# A nanobody against an ArsR family transcriptional regulator

A glutamine on one helix of this bacterial ArsR family regulator offers its side-chain amide to the backbone of a nanobody's CDR3 loop. Every structure here is computed, and every statement about binding rests on a prediction for the interface, with nothing measured.

Target: MIKTILGSEVLEKVLIYFSQREKGYGREIAAFYDINVNQIQKQLKKLEEGAVLVSFLEGRTRVYQFNPSYIFLPELKALVQKAFQFYPSDQVEKLQMNRRRPRQTGKP

Starting nanobody: QVQLQESGGGLVMTGGSLRLSCAVSGRTSIVAMVAWFRQAPGKEREFVSGMRWSSGTTYSADSVKDRFTISRDKTKNTVYLQMNSLKPEDTAVYYCAAALLSDTLFLGYTAFWIYWGQGTQVTVSS

The predicted pose of the binder on its target:
Amino acid sequence: MIKTILGSEVLEKVLIYFSQREKGYGREIAAFYDINVNQIQKQLKKLEEGAVLVSFLEGRTRVYQFNPSYIFLPELKALVQKAFQFYPSDQVEKLQMNRRRPRQTGKP
Amino acid sequence: QVQLQESGGGLVMTGGSLRLSCAVSGRTSIVAMVAWFRQAPGKEREFVSGMRWSSGTTYSADSVKDRFTISRDKTKNTVYLQMNSLKPEDTAVYYCAAALLSDTLFLGYTAFWIYWGQGTQVTVSS
Repeated sequence: MIKTILGSEVLEKVLIYFSQREKGYGREIAAFYDINVNQIQKQLKKLEEGAVLVSFLEGRTRVYQFNPSYIFLPELKALVQKAFQFYPSDQVEKLQMNRRRPRQTGKP
Repeated sequence: QVQLQESGGGLVMTGGSLRLSCAVSGRTSIVAMVAWFRQAPGKEREFVSGMRWSSGTTYSADSVKDRFTISRDKTKNTVYLQMNSLKPEDTAVYYCAAALLSDTLFLGYTAFWIYWGQGTQVTVSS
């Protein structure tokens, strides 16, 4: 719904993904939306260059999350939520599903 | 798409109790968090207590955590604020607010909460 302002449906989908999940990496997000991984990685790099996202290496994988120090983060999250309210219920449930399962204990 | 309506405010004496209700309607399945805020005259809205809708996990400001309890009835889509041991400094308009994502970094930041009720007045007299 905000893709017209953002100039990219892929960019909107990346922001929606992080609004519902703590962390993510390019191949995971690409598989979730069935979108070309290069398109996702392009948006992740753009968002990191703008300090909207930060990334860290976890093993060999570069993992992204919202930058908690991004000055407009609460306003960005508010905007993204307004777009998210129009998403179909099945997509909302899919975005939230993996966040509800407990992790097994004893592993980092 | 989500509407919030507060009720239960009124006049109460110091030491008394009130229970506020917030009826959540519309597309309630998308709501991730609900919270109570309050605004005294001349002050900014401040976070009082909040809850993750799915898990029921609660968060409260230090100033009220021993006196106020947030709870919910999922079958009625209603959130409650039980306020005990009320003090004159609790006098404020109390607002219900909702967000569509879970985040605990910005509980006190009003821009994070995208749906708001119209408010209910609570007045605590000496």

Numbering runs sequentially along each chain, without an antibody scheme. The glutamine is target Q81, which hydrogen bonds to the backbones of binder L100 and F112. Nearby, binder D103 forms a salt bridge with target K77. Each step changes the nanobody and is compared with the best design so far.

## CDR1 and CDR3 along the target helices

Step 1 makes I30R, F106G and T110K, and predicted affinity decreases sharply. Binder I30 originally rests on target F84, Q85 and V92, and F106 on target L73, P74 and K77, while T110 has no steady partner. The variant cannot be placed reliably. Losing two hydrophobic side chains is a plausible cause, though the changes are not separated.

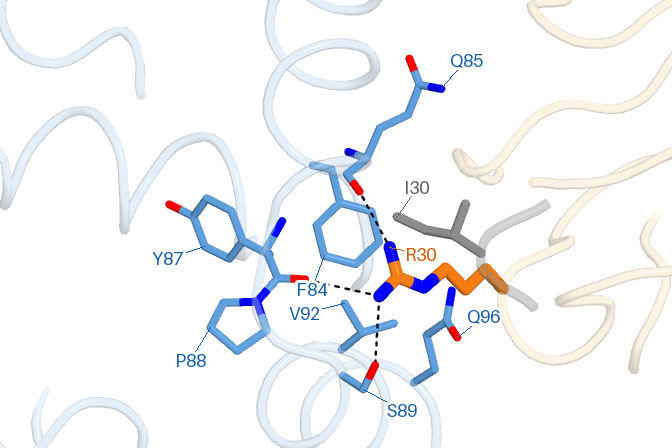
I30R near target F84, Q85 and V92, with the old side chain gray, the new one orange and target residues blue. These views use one predicted model apiece and draw its polar contacts as dashes; the text counts only contacts that most of the models share.

Step 2, L100T, gives a poorer predicted binder. The leucine lies against target Q81 and Q85, and its backbone hydrogen bonds to Q20 and Q81. With threonine the binding geometry is uncertain; a short, beta-branched side chain may fit this spot badly.

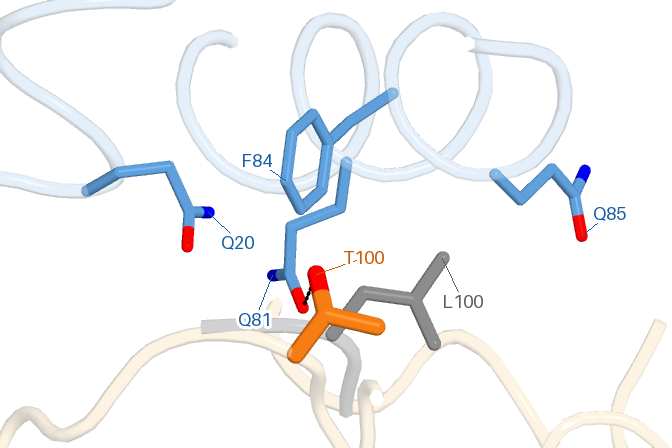
L100T beside target Q20, Q81 and Q85.

Step 3 combines R27Y, F112M and Y115H, and predicted binding is much stronger. Binder Y27 only grazes target S89 and V92, giving up arginine's hydrogen bonds to the Q85 and Y87 backbone. H115 loses tyrosine's bond to Q85. Flexible M112 keeps the backbone bond to Q81 and adds packing against target P74 and K77. Elsewhere, binder I30 gains a backbone bond to target Q96, and I114 leaves target A78. The new packing may help, but no change is isolated. All three carry forward.

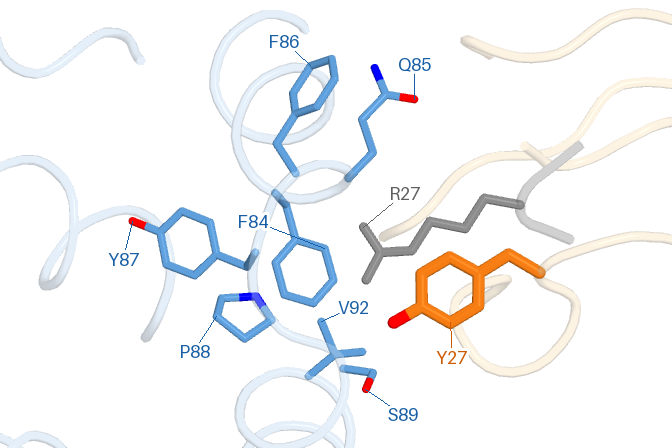
R27Y near target Q85, Y87, S89 and V92.

In step 4, I30D, T57S and L100I are expected to reduce affinity greatly. No dependable pose emerges. Binder T57 has no steady contact to lose, so the likelier causes are a charge facing target F84 and V92, and beta-branching beside Q81.

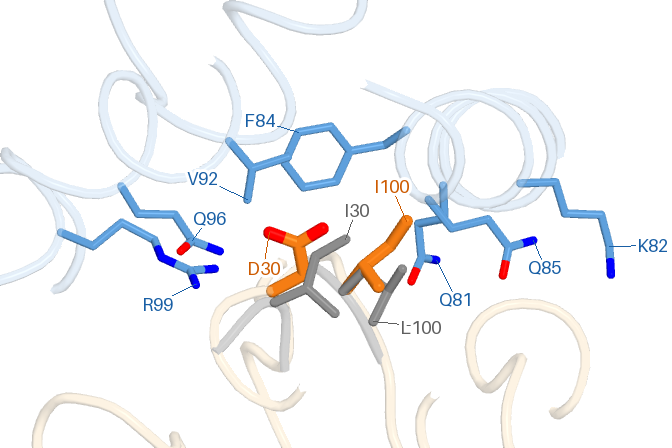
L100I and I30D, laid onto the earlier design's pose, with target Q81, F84, Q85 and V92.

## The surface around target F84 and V92

Step 5 brings I30R, L101F and Y109K, yielding a far poorer predicted binder. Binder R30 hydrogen bonds to target S89 and the F84, Q85 and Y87 backbone. Where L101 touches target S19, K77 and Q81, F101 leaves K77 and extends to Q20, V80 and F84. K109 loses tyrosine's packing on target P74 and E75 and its bond to E75. The new contacts apparently do not offset what is lost.

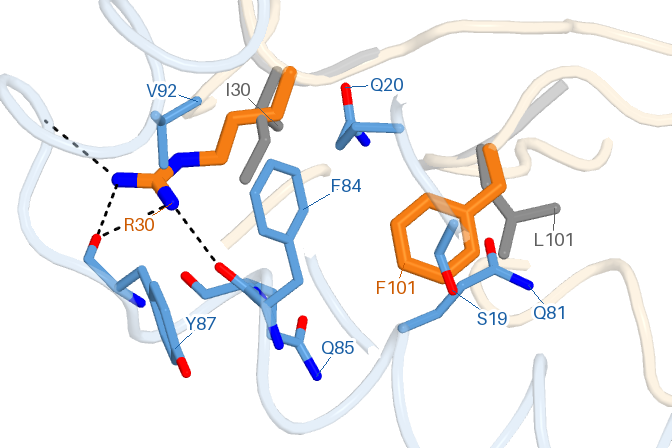
I30R and L101F among target S19, Q20, Q81, F84 and V92.

Step 6 is I30R alone, and predicted binding is weaker. Arginine still touches target Q85 and V92 and bonds to the F84 and Y87 backbone, but isoleucine's packing on F84 and backbone bond to Q96 disappear. Compact nonpolar packing seems worth more here than a charged group's hydrogen bonds.

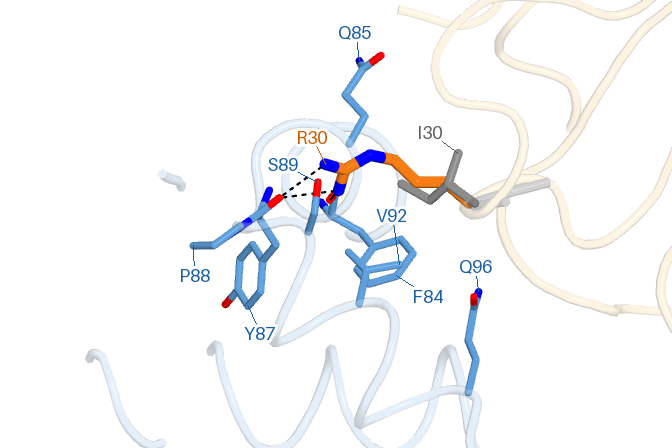
I30R beside target F84, Q85, Y87 and V92.

With Y27D in step 7, predicted affinity decreases. Aspartate loses the ring's light touch on target S89 and V92. Binder I30 also leaves target Q85, which binder I114 now contacts. The ring may help seat CDR1.

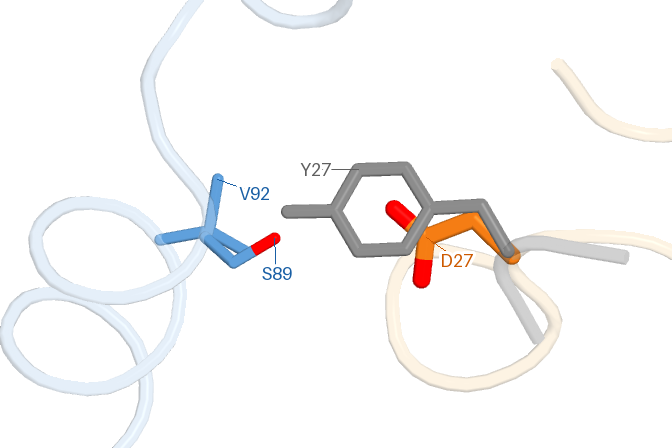
Y27D near target S89 and V92.

## The loops around target Q81

Step 8, with S54I, L100T and I114V, is predicted to weaken binding greatly. Beforehand, binder S54 barely reaches target R99, and I114 lies against target Q81 and K82. The variant has no trustworthy pose. L100T is already unfavorable alone, and shortening I114 may add to the cost.

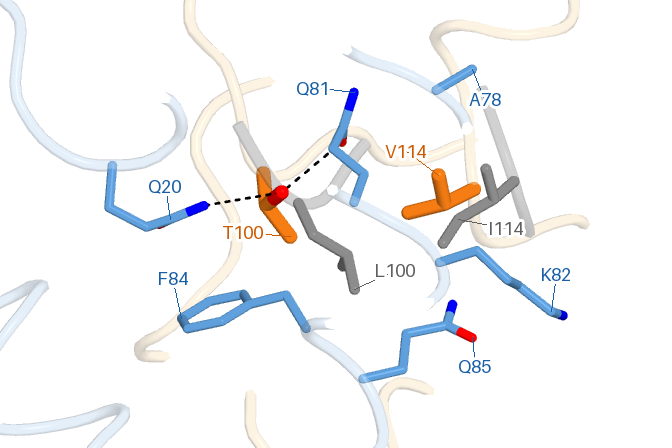
L100T and I114V near target Q20, Q81, K82 and Q85.

Step 9 introduces I30L, A99K and L101I, and predicted binding is much weaker. Binder L30 and I101 pack against the same target residues as before, and K99, like alanine, only brushes target Q81. The backbone bond from binder position 30 to target Q96 is gone, but the contacts do not explain so large a drop.

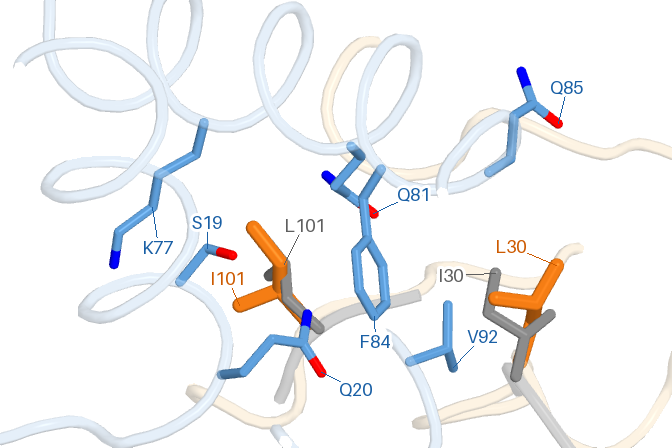
I30L and L101I with target S19, K77, Q81, F84 and V92.

S102D, in step 10, is expected to reduce affinity. Serine has no steady partner, whereas aspartate forms a salt bridge with target R99. That gain does not explain the result; the cost of stripping water from the charges may exceed the bridge's value.

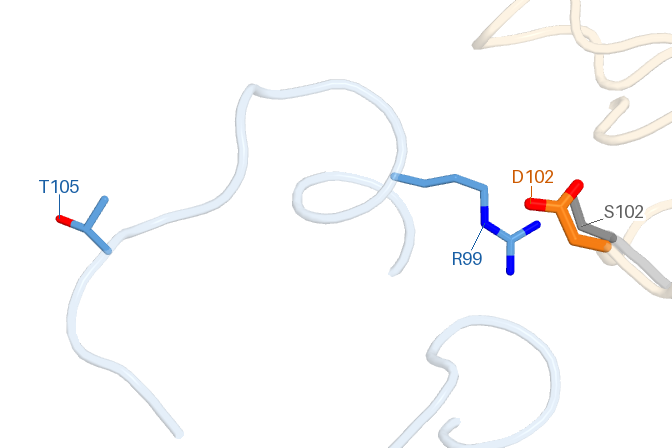
S102D near target R99 and T105.

Step 11 makes L101M, and predicted affinity increases. Methionine retains the packing on target S19, K77 and Q81 and adds a backbone bond to Q81. The pose shifts: binder Y27 settles onto target S89, while Y109 loses its bond to target E75 and M112 leaves target P74. An unbranched side chain may let the loop sit more comfortably against Q81. M101 carries forward.

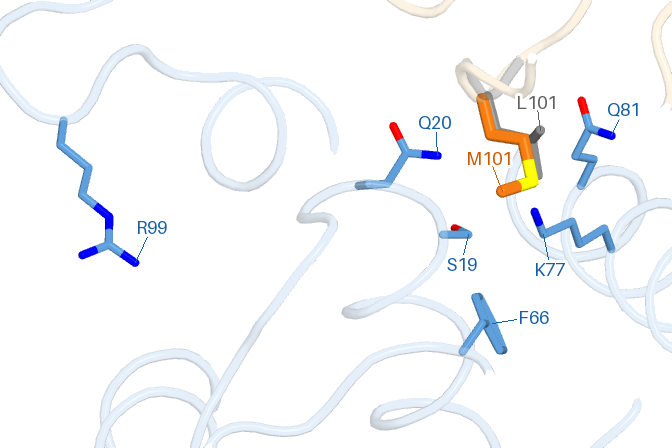
L101M beside target S19, K77 and Q81.

## Target S19, Q20 and the stretch around S89

Step 12 combines Y27R, I30R and M101F into a much poorer predicted binder. Binder R27 barely reaches target S89, where tyrosine packs. R30 trades packing on target F84 and Q85 for hydrogen bonds to S89 and nearby backbone. F101 again leaves target K77 for Q20, V80 and F84. I30R probably contributes, given step 6.

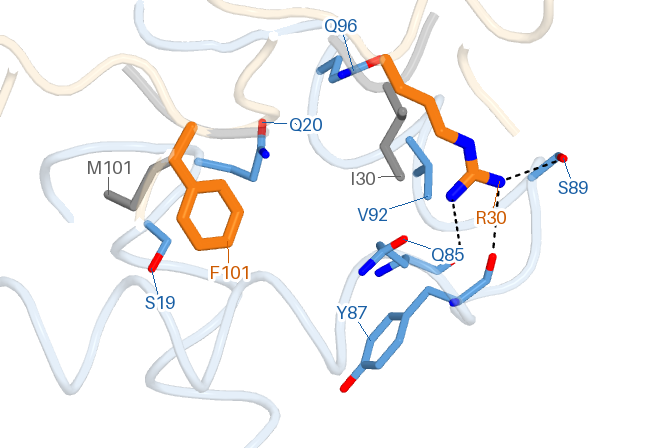
M101F and I30R with target S19, Q20, Q85, S89 and V92.

For step 13, S29F, I30R and M112F are predicted to weaken binding. Binder F29 covers target S89 and V92, where serine only grazes Q96, and F112 adds packing on target Q81. As the pose shifts, R30 loses isoleucine's packing on target F84 and Q85, binder Y27 leaves S89, and M101 loses its bond to Q81. With I30R present, the two phenylalanines cannot be judged separately.

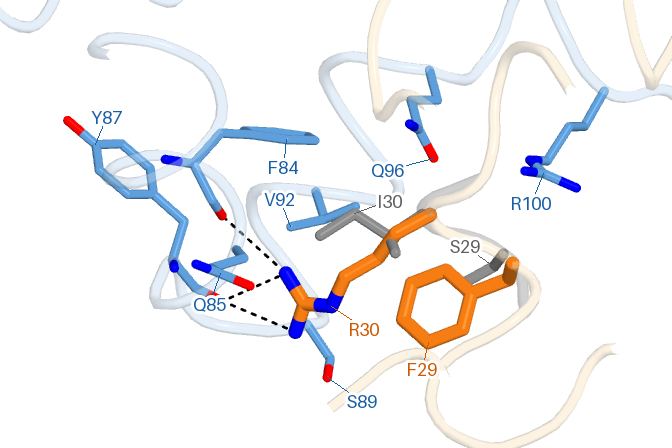
I30R and S29F near target F84, S89, V92 and Q96.

Step 14 makes Y27R, M101F and M112F, and predicted affinity decreases. Binder R27 hydrogen bonds to target S89 and the Q85 and Y87 backbone, and F112 keeps methionine's contacts. F101 covers more residues but loses target K77 and the backbone bond to Q81. Its rigid ring may fit less well than methionine, though it is never tried alone.

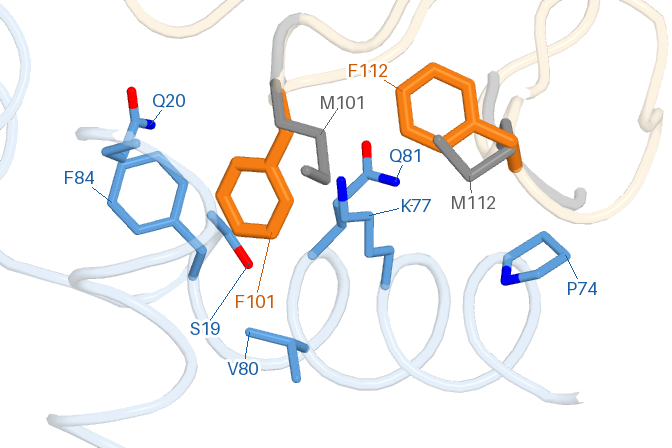
M101F and M112F around target S19, K77, V80 and Q81.

## Target Q85, V92 and E93

Step 15, with S29L, S102I and H115Y, is expected to enhance affinity. Binder L29 packs against target V92 and E93, beyond serine's faint contact with Q96. Y115 restores the starting hydrogen bond to target Q85, and I102 has no steady partner. Either new interaction could account for the gain. All three changes carry forward.

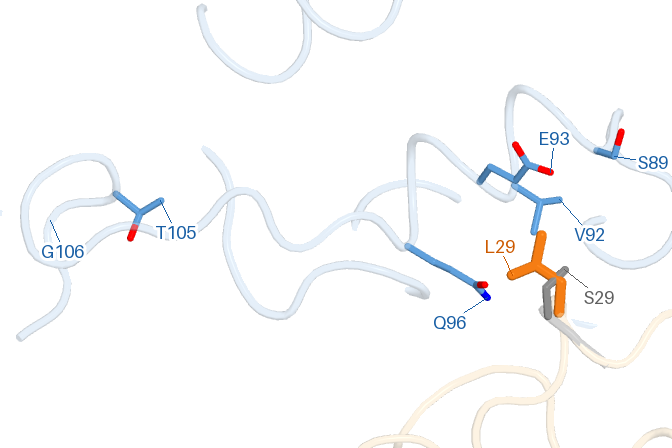
S29L near target V92, E93 and Q96.

Step 16 makes L105M, I114Y and Y115I, and predicted binding is far weaker. Binder M105 touches target P68 as leucine does. Y114 leaves target Q81 to pack against and hydrogen bond with K82 and Q85, while I115 makes no steady contact. Binder M101 also loses its bond to Q81. Loosening the hold on Q81 may outweigh the new bonds.

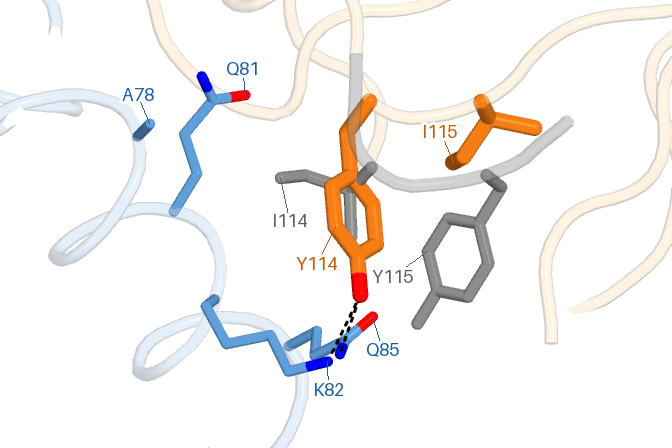
I114Y and Y115I beside target Q81, K82 and Q85.

## The whole interface

The overall best design comes from step 15 and carries R27Y, S29L, L101M, S102I and F112M. It is a much better predicted binder than the start, with a confidently modelled interface.

Final nanobody: QVQLQESGGGLVMTGGSLRLSCAVSGYTLIVAMVAWFRQAPGKEREFVSGMRWSSGTTYSADSVKDRFTISRDKTKNTVYLQMNSLKPEDTAVYYCAAALMIDTLFLGYTAMWIYWGQGTQVTVSS

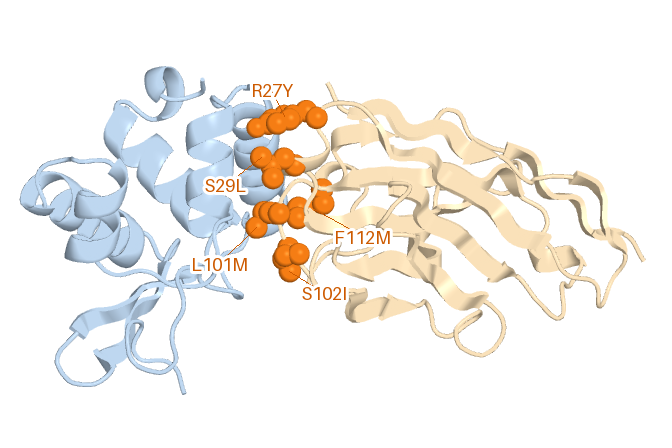
The final complex, with the target pale blue, the binder pale orange and side chains that differ from the start as orange spheres.

The predictions favor a CDR3 whose backbone at 100, 101 and 112 hydrogen bonds to target Q81. Leucine suits 100 and methionine suits 101; methionine at 112 is favored only as part of a group. Around this center, the best design keeps binder D103 paired with target K77, F106 and Y109 against target P74, I114 against Q81, and Y115 bonded to Q85.

In CDR1, the predictions favor isoleucine at 30 against target F84, Q85 and V92, flanked by tyrosine at 27 and, less certainly, leucine at 29. They argue against arginine at 30, aspartate at 27 or 102, and threonine at 100. Phenylalanine at 101 and beta-branched isoleucine at 100 or 101 are suspect, though seen only in combinations. On this surface, well-fitted nonpolar side chains generally fare better in the predictions than added charges, even when those charges find a partner.